# Reshaping a nanobody's grip on NrdH-redoxin

The binder, a nanobody, covers a patch of its target where several loops meet the ends of neighbouring helices, a surface that mixes greasy side chains, exposed backbone and a few charges. The target is NrdH-redoxin from Bacillota, a small redox protein that supplies electrons to ribonucleotide reductase. Nothing here was measured in a laboratory: a computer model supplied both the structures and the verdicts on binding.

Target sequence: MAHKVEVYVQPGCADCRQAEEFLRELGIPFESYDVTADPEAYDRLVNRYESRVTATVVIDGQVFRGFGRNREAIARALQD

Starting binder sequence: QVQLVESGGGLVQAGDSLRLSCAASGRASSFSLMGWFRQALGKEREFVAVIDGNSGSTYYTDSVKGRFTISRDNAKNTVYLQMNSLKPEDTAVYYCARIEFTPDGDYDDYEIDTYWGQGTQVTVSS

Modelled complex:
């Protein structure tokens, strides 16, 4: 089943690069938002998703604050 | 620790100009953005403009493009918002914001800390 996946990133963020590489290697389509260049994405991250972490991965509305610290949970969410 | 002081708000007529200032103190050395958000009565706070502290790149919400200009004076540690061709819909409390990104040593992710000024009222009468 197709998932709606968003990744909130910034330049120089290794966790962000790892999140995007992980999704690409699995063939999972996602939208990537650079919160330093897209203030509306920044606002969604902080106010809608209540996250203060990059990377943040959102899968079908479920928010994972940090990729590396949530890698197993993210992988499980994508298998459903 | 960052402290932000806004100034320059007021009551003006449609078509007028105002210049907002935001002086920052207690600056950390981490990567940061500075900018302006606004909140009209009964609405959610919305993004207006930001400037990148390193590159100087600027970003604006669509409704202010061509009318508002954000700029920075590094010597004074101050960010400005020049607001031209003001409209009644620009009426809001304008908040200066500083957004800092701090790396986490354990997971290679970043924490975001947002510092807000106390706000300055801009009222544009028709």

Residues are numbered sequentially along each chain. In the starting model, the binder's CDR1 residues Phe31 and Leu33 pack on the target's Thr36, and Tyr59 in CDR2 packs on the target's Ala37 and Pro39. The long CDR3 does most of the rest. Its Phe101 and Tyr110 reach the target's Gln10, its Asp104 and Asp109 pair with the target's Arg69, and its backbone bonds to the target's Asp15, Arg52 and Thr54.

Each variant below is compared with the best design so far, called the parent.

## Histidine in place of Leu33, tryptophan in place of Ile112

Leu33, in CDR1, packs on the target's Thr36. Ile112, late in CDR3, packs on the target's Arg52 and shares a backbone-to-backbone hydrogen bond with it. The double variant is predicted to bind much less strongly, so the parent stays. The model places neither new side chain reliably. Both are larger or more polar than what they replace, which may disturb a close fit, but the two effects cannot be separated.

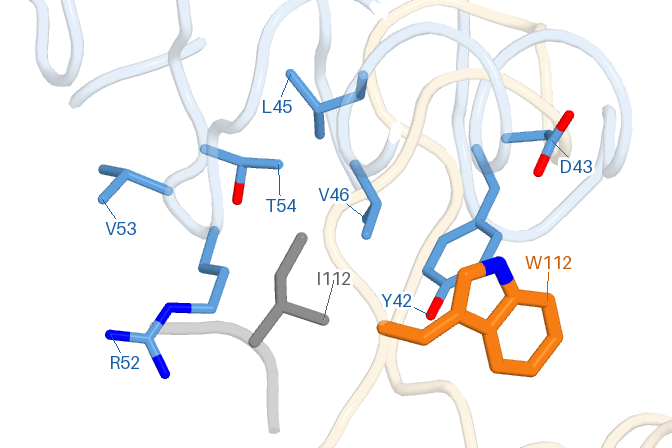
Tryptophan (orange) in place of the binder's Ile112 (gray), near the target's Tyr42, Arg52 and Val53 (blue), laid onto the earlier design's pose. Only one of the repeated predictions is pictured each time, with dashes for its possible hydrogen bonds; the text counts only contacts that most of the models share.

## Tyrosine in place of Asp113

Asp113, in CDR3, makes only slight contact with the target's Arg52. With tyrosine here, the association of this binder with the target seems to deteriorate sharply, and the parent is kept. The new side chain finds no lasting contact, and the whole binder settles in a different pose. One plausible factor is the loss of a negative charge close to a positive arginine.

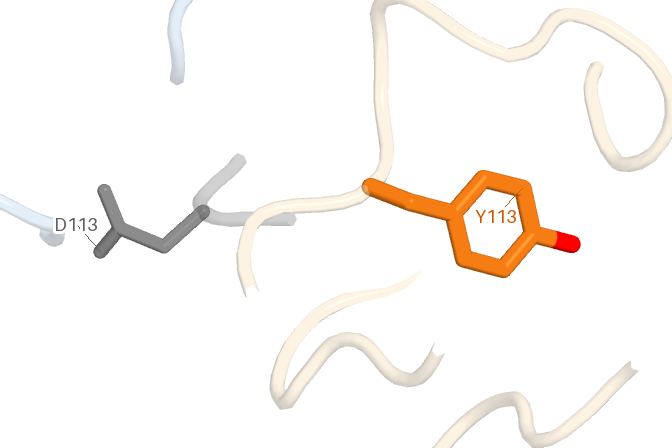
Tyrosine in place of the binder's Asp113, with the old binder laid onto the new pose and no target residue close enough to be drawn.

## Valine in place of Ile112, isoleucine in place of Thr114

Ile112 has the Arg52 contacts already described; Thr114, also in CDR3, hydrogen-bonds to the target's Tyr42. If both edits are introduced, the expected verdict for binding is impairment, and a large one. The parent is unchanged. Neither new residue is placed with certainty. Isoleucine's side chain cannot hydrogen-bond as threonine's can, which may contribute, though the valine could be equally at fault.

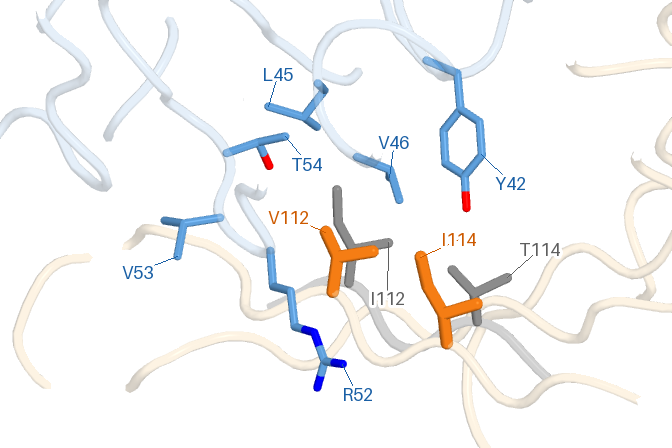
Valine in place of the binder's Ile112 and isoleucine in place of Thr114, beside the target's Tyr42, Leu45 and Arg52.

## Arginine in place of Tyr110

Tyr110, in CDR3, packs on the target's Gln10 and Cys13. Its side chain hydrogen-bonds to the backbone of Gly12, and its own backbone bonds to that of Thr54. Following this edit, the affinity of the binder for the target, with the parent as reference, is predicted to decrease greatly. The parent stands. The arginine has no dependable position in the model; a long charged chain is probably a poor substitute for an aromatic ring here.

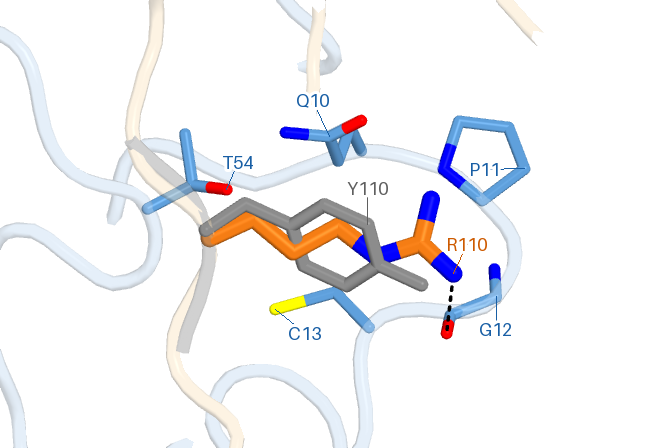
Arginine in place of the binder's Tyr110, near the target's Gln10, Gly12, Cys13 and Thr54.

## Methionine in place of Leu33

Here Leu33, which packs on the target's Thr36, is edited alone. Of the two, the parent and the methionine variant, the better predicted binder is the parent, by a clear but not drastic margin, so leucine remains. Methionine still packs on Thr36, so the contacts do not explain the drop.

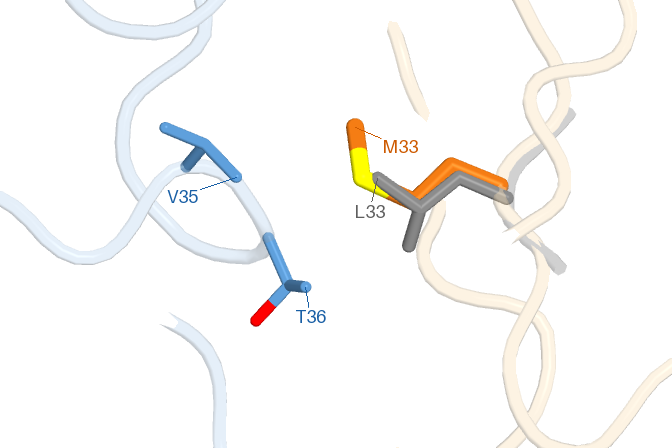
Methionine in place of the binder's Leu33, near the target's Val35 and Thr36.

## Glycine in place of Asp108, glutamate in place of Asp109

These neighbours sit in CDR3. Asp108 packs on the target's Ala14, and its backbone bonds to that of Asp15. Asp109 packs on Asp15 and Val53 and forms a salt bridge with Arg69, although its charge also lies near the like charge of Asp15. The double variant is predicted to bind more strongly, and it becomes the new parent.

Gly108 keeps the backbone bond to Asp15 and adds one to Ala14. Glu109 keeps all the contacts of the old aspartate, while Tyr110 loses its side-chain bond to Gly12. Removing one negative charge near the target's Asp15 may help, but the pair was never split, so neither edit can claim the gain.

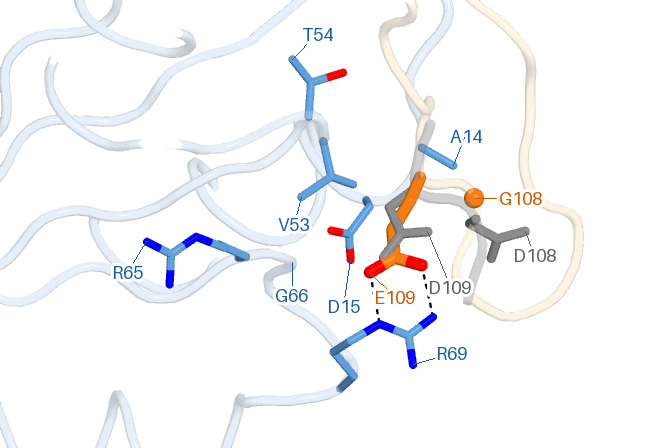
Glycine in place of the binder's Asp108 and glutamate in place of Asp109, around the target's Ala14, Asp15, Val53 and Arg69.

## Asparagine in place of Leu33

Leu33 still packs on the target's Thr36 in the new parent. With asparagine, the association of this binder with the target seems to hold, and the parent is retained. The asparagine side chain hydrogen-bonds to the backbone of Thr36, so a polar contact has probably stood in for a greasy one.

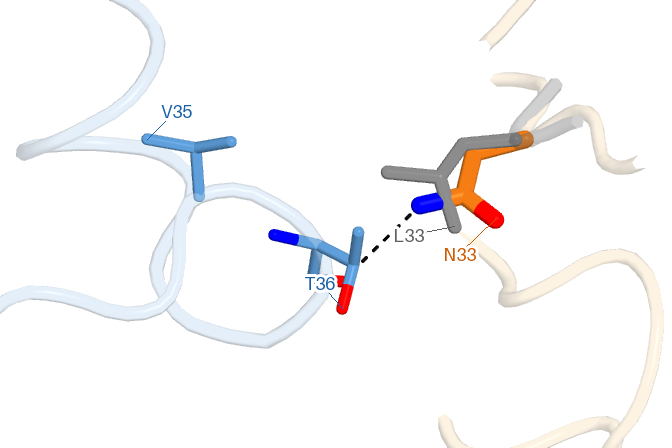
Asparagine in place of the binder's Leu33, near the target's Val35 and Thr36.

## Histidine in place of Tyr107

Tyr107, in CDR3, packs on the target's Gly68 and Arg69. If histidine is introduced, the expected verdict for binding is no change, and the tyrosine stays in the parent. Histidine packs on the same two residues, and its backbone gains a bond to that of Asp15. Another flat aromatic ring apparently serves about as well.

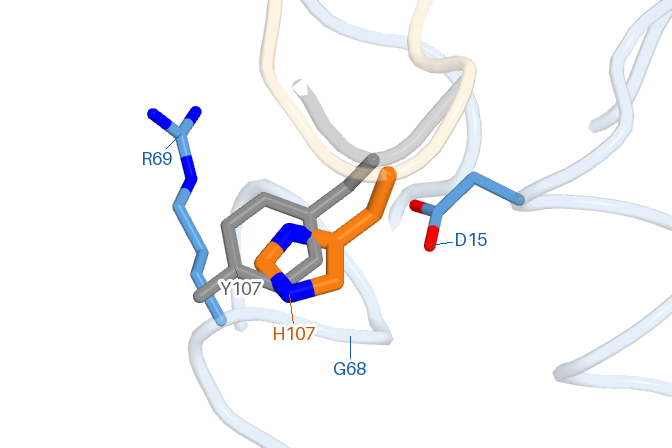
Histidine in place of the binder's Tyr107, near the target's Asp15, Gly68 and Arg69.

## Phenylalanine in place of Ile112

In the current parent, Ile112 packs on the target's Tyr42 and Arg52 and keeps its backbone bond to Arg52. Following this single edit, the affinity of the binder for the target, with the parent as reference, is predicted to decrease by a wide margin. The isoleucine is kept.

Phenylalanine preserves the backbone bond and touches more of the target, adding Leu45, Val46 and Val53. Yet the binder's Phe37, a framework residue, loses its packing on Tyr42. The larger ring may crowd its surroundings, and more contact is evidently not always better.

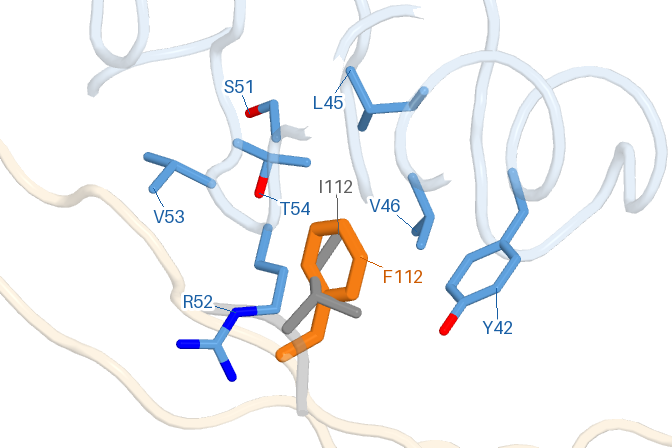
Phenylalanine in place of the binder's Ile112, among the target's Tyr42, Leu45, Val46, Arg52 and Val53.

## Asparagine in place of Asp52

Asp52, in CDR2, has no lasting contact with the target. Of the two, the parent and the asparagine variant, the better predicted binder is the variant, which becomes the new parent. Asn52 only grazes the target's Thr36. Losing a negative charge that had no partner may help, but so slight a contact does not fully account for the gain.

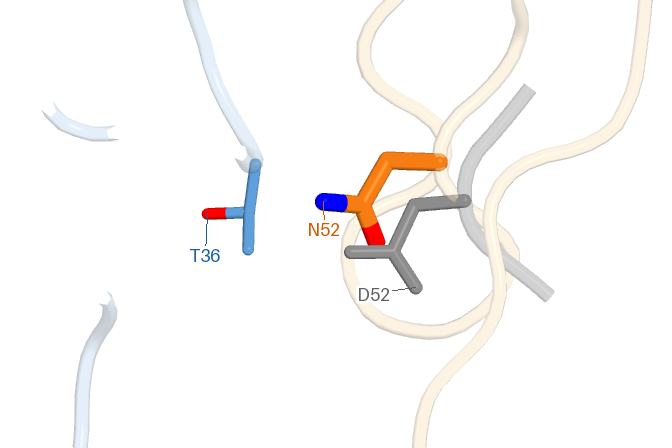
Asparagine in place of the binder's Asp52, near the target's Thr36.

## Phenylalanine in place of Tyr59, arginine in place of Tyr107

Tyr59, in CDR2, packs on the target's Ala37 and Pro39. Tyr107 packs on Gly68 and Arg69, and its backbone now bonds to that of Asp15. The double variant is predicted to bind about as strongly as the parent, which is not replaced. Phe59 keeps both contacts, so the tyrosine's hydroxyl seems dispensable. Arg107 still packs on Arg69 despite the like charges, but loses Gly68 and the backbone bond.

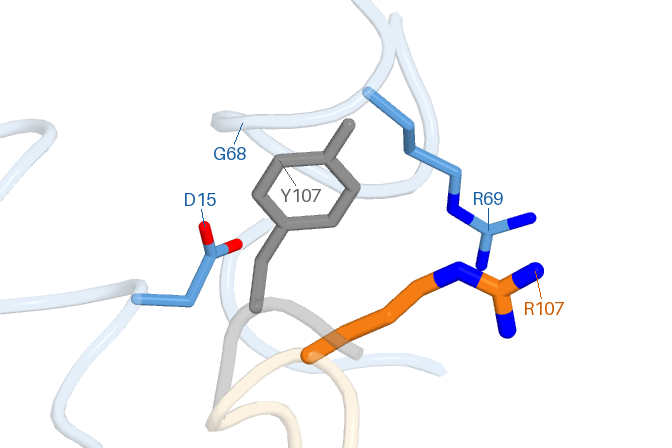
Arginine in place of the binder's Tyr107, near the target's Asp15, Gly68 and Arg69.

## Tyrosine in place of Ser32

Ser32, in CDR1 beside Leu33, has no steady contact with the target. With tyrosine, the association of this binder with the target seems to improve, and the variant becomes the parent. Tyr32 makes no steady target contact either, so the contacts leave the gain unexplained. An indirect effect within the binder is possible.

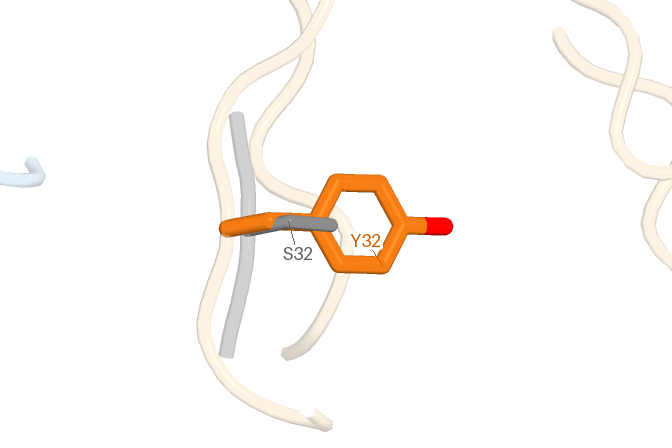
Tyrosine in place of the binder's Ser32, with no target residue close enough to be drawn.

## Aspartate in place of Leu33

Leu33 continues to pack on the target's Thr36. If aspartate is introduced, the expected verdict for binding is severe impairment, and the parent is kept. Asp33 hardly meets Thr36, the pose shifts, and the binder's Ile112 loses its packing on Tyr42. Since asparagine, close in size, was tolerated here, the negative charge is the likely problem.

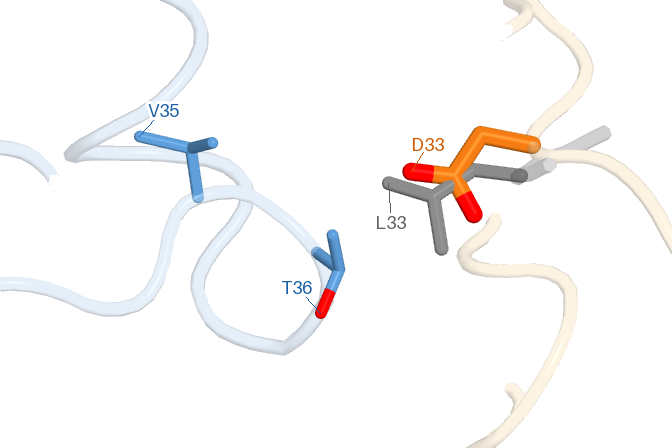
Aspartate in place of the binder's Leu33, near the target's Val35 and Thr36.

## Alanine in place of Tyr107, aspartate in place of Tyr110

Tyr107 has the Asp15, Gly68 and Arg69 contacts already described. Tyr110 packs on the target's Gln10, Gly12 and Cys13, with its backbone bonded to that of Thr54. Following these edits, the affinity of the binder for the target, with the parent as reference, is predicted to decrease greatly, so both tyrosines stay.

Ala107 keeps only a faint contact with Asp15. Asp110 retains the backbone bond but loses Gly12, and nearby Glu109 trades Val53 for Gly66. Two aromatic rings have gone, a likely cost, though the shares are unknown.

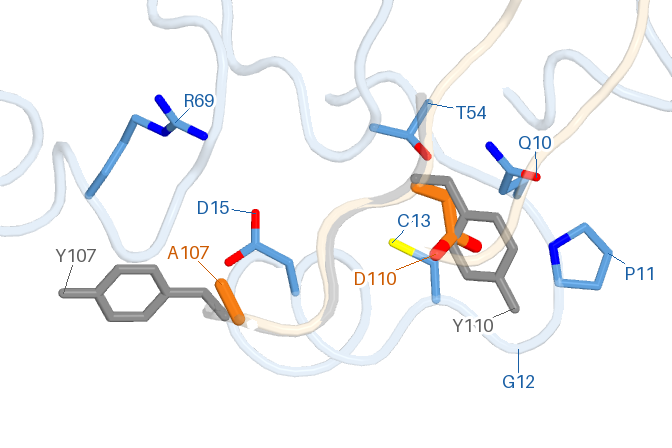
Alanine in place of the binder's Tyr107 and aspartate in place of Tyr110, around the target's Gln10, Cys13, Asp15, Thr54 and Arg69.

## Leucine in place of Val50, aspartate in place of Asn52

Both positions are in CDR2. Val50 packs on the target's Pro39, and in the current parent the Asn52 side chain hydrogen-bonds to the backbone of Thr36. Of the two, the parent and this variant, the better predicted binder is neither, and the parent carries on. Leu50 still packs on Pro39, while Asp52 loses its bond. The leucine may offset that loss, but no variant tests it alone.

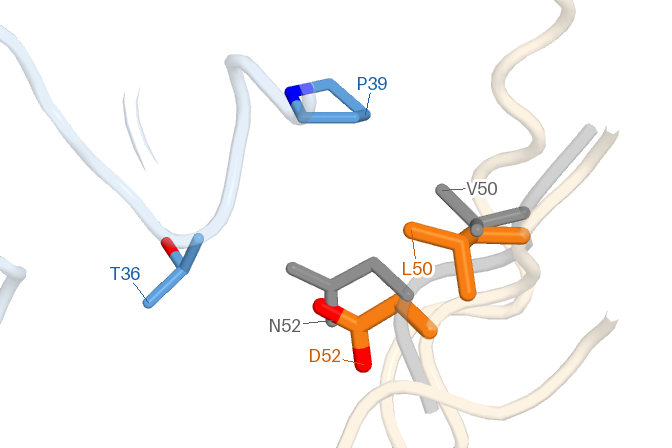
Leucine in place of the binder's Val50 and aspartate in place of Asn52, near the target's Thr36 and Pro39.

## Proline in place of Leu33, phenylalanine in place of Tyr59

Leu33 packs on the target's Thr36, and Tyr59 on Ala37 and Pro39. The double variant is predicted to bind much less strongly, and the parent is unchanged. Pro33 scarcely reaches Thr36, Phe59 keeps Pro39 but not Ala37, and Ile112 loses Tyr42. Because Phe59 was tolerated alongside Arg107, suspicion falls on the proline, without proof.

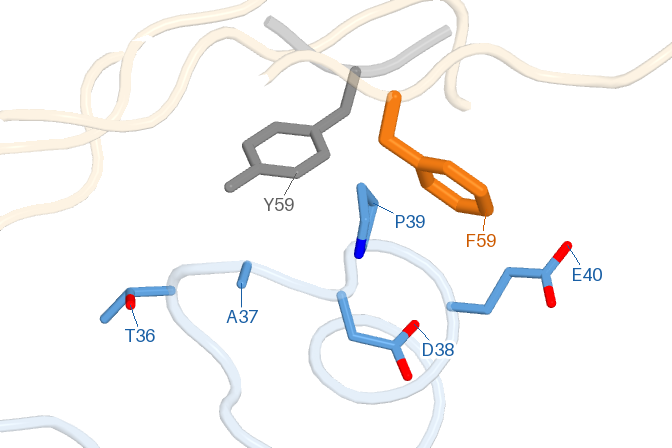
Phenylalanine in place of the binder's Tyr59, near the target's Thr36, Ala37, Pro39 and Glu40.

## The final design

The best design carries tyrosine at 32, asparagine at 52, glycine at 108 and glutamate at 109. It is predicted to bind far better than the starting design.

Final binder sequence: QVQLVESGGGLVQAGDSLRLSCAASGRASSFYLMGWFRQALGKEREFVAVINGNSGSTYYTDSVKGRFTISRDNAKNTVYLQMNSLKPEDTAVYYCARIEFTPDGDYGEYEIDTYWGQGTQVTVSS

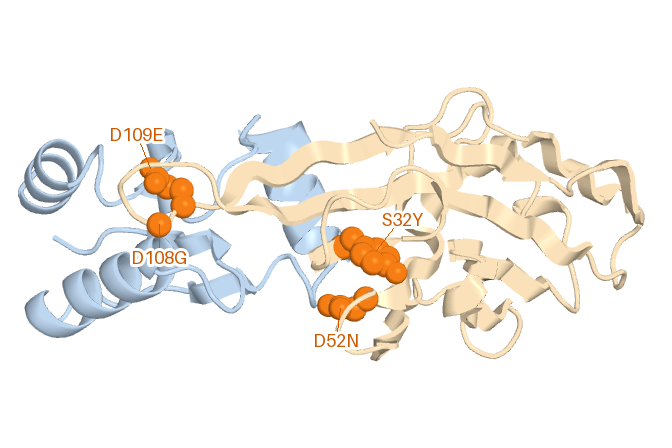
The whole final complex, with the target in pale blue, the binder in pale orange and the side chains that differ from the start as orange spheres.

## What this target wants from a binder

The predictions favor a CDR3 that lays its backbone along the target's Ala14, Asp15, Arg52 and Thr54 while a few side chains fill the spaces between. At 110, keep the tyrosine against Gln10, Gly12 and Cys13: arginine alone is predicted to be very costly, and aspartate fared badly in company. At 112, keep isoleucine. Phenylalanine alone is strongly disfavored, and tryptophan and valine each fared badly within a pair. Position 107 is more forgiving, accepting histidine and, alongside Phe59, arginine.

Against the target's Thr36, position 33 suits leucine or asparagine. Avoid aspartate, expect some loss with methionine, and be wary of histidine and proline, which were tried only in pairs. At 59, an aromatic ring on Pro39 seems to be what counts.

Charge needs care. Glycine at 108 with glutamate at 109 is favored as a pair near Asp15 and Arg69, and Asp113 is best left alone. Asparagine at 52 is predicted to help by itself, yet aspartate returned there without visible cost when leucine replaced Val50, so that lesson is tentative. Tyrosine at 32 is favored for reasons the contacts do not reveal.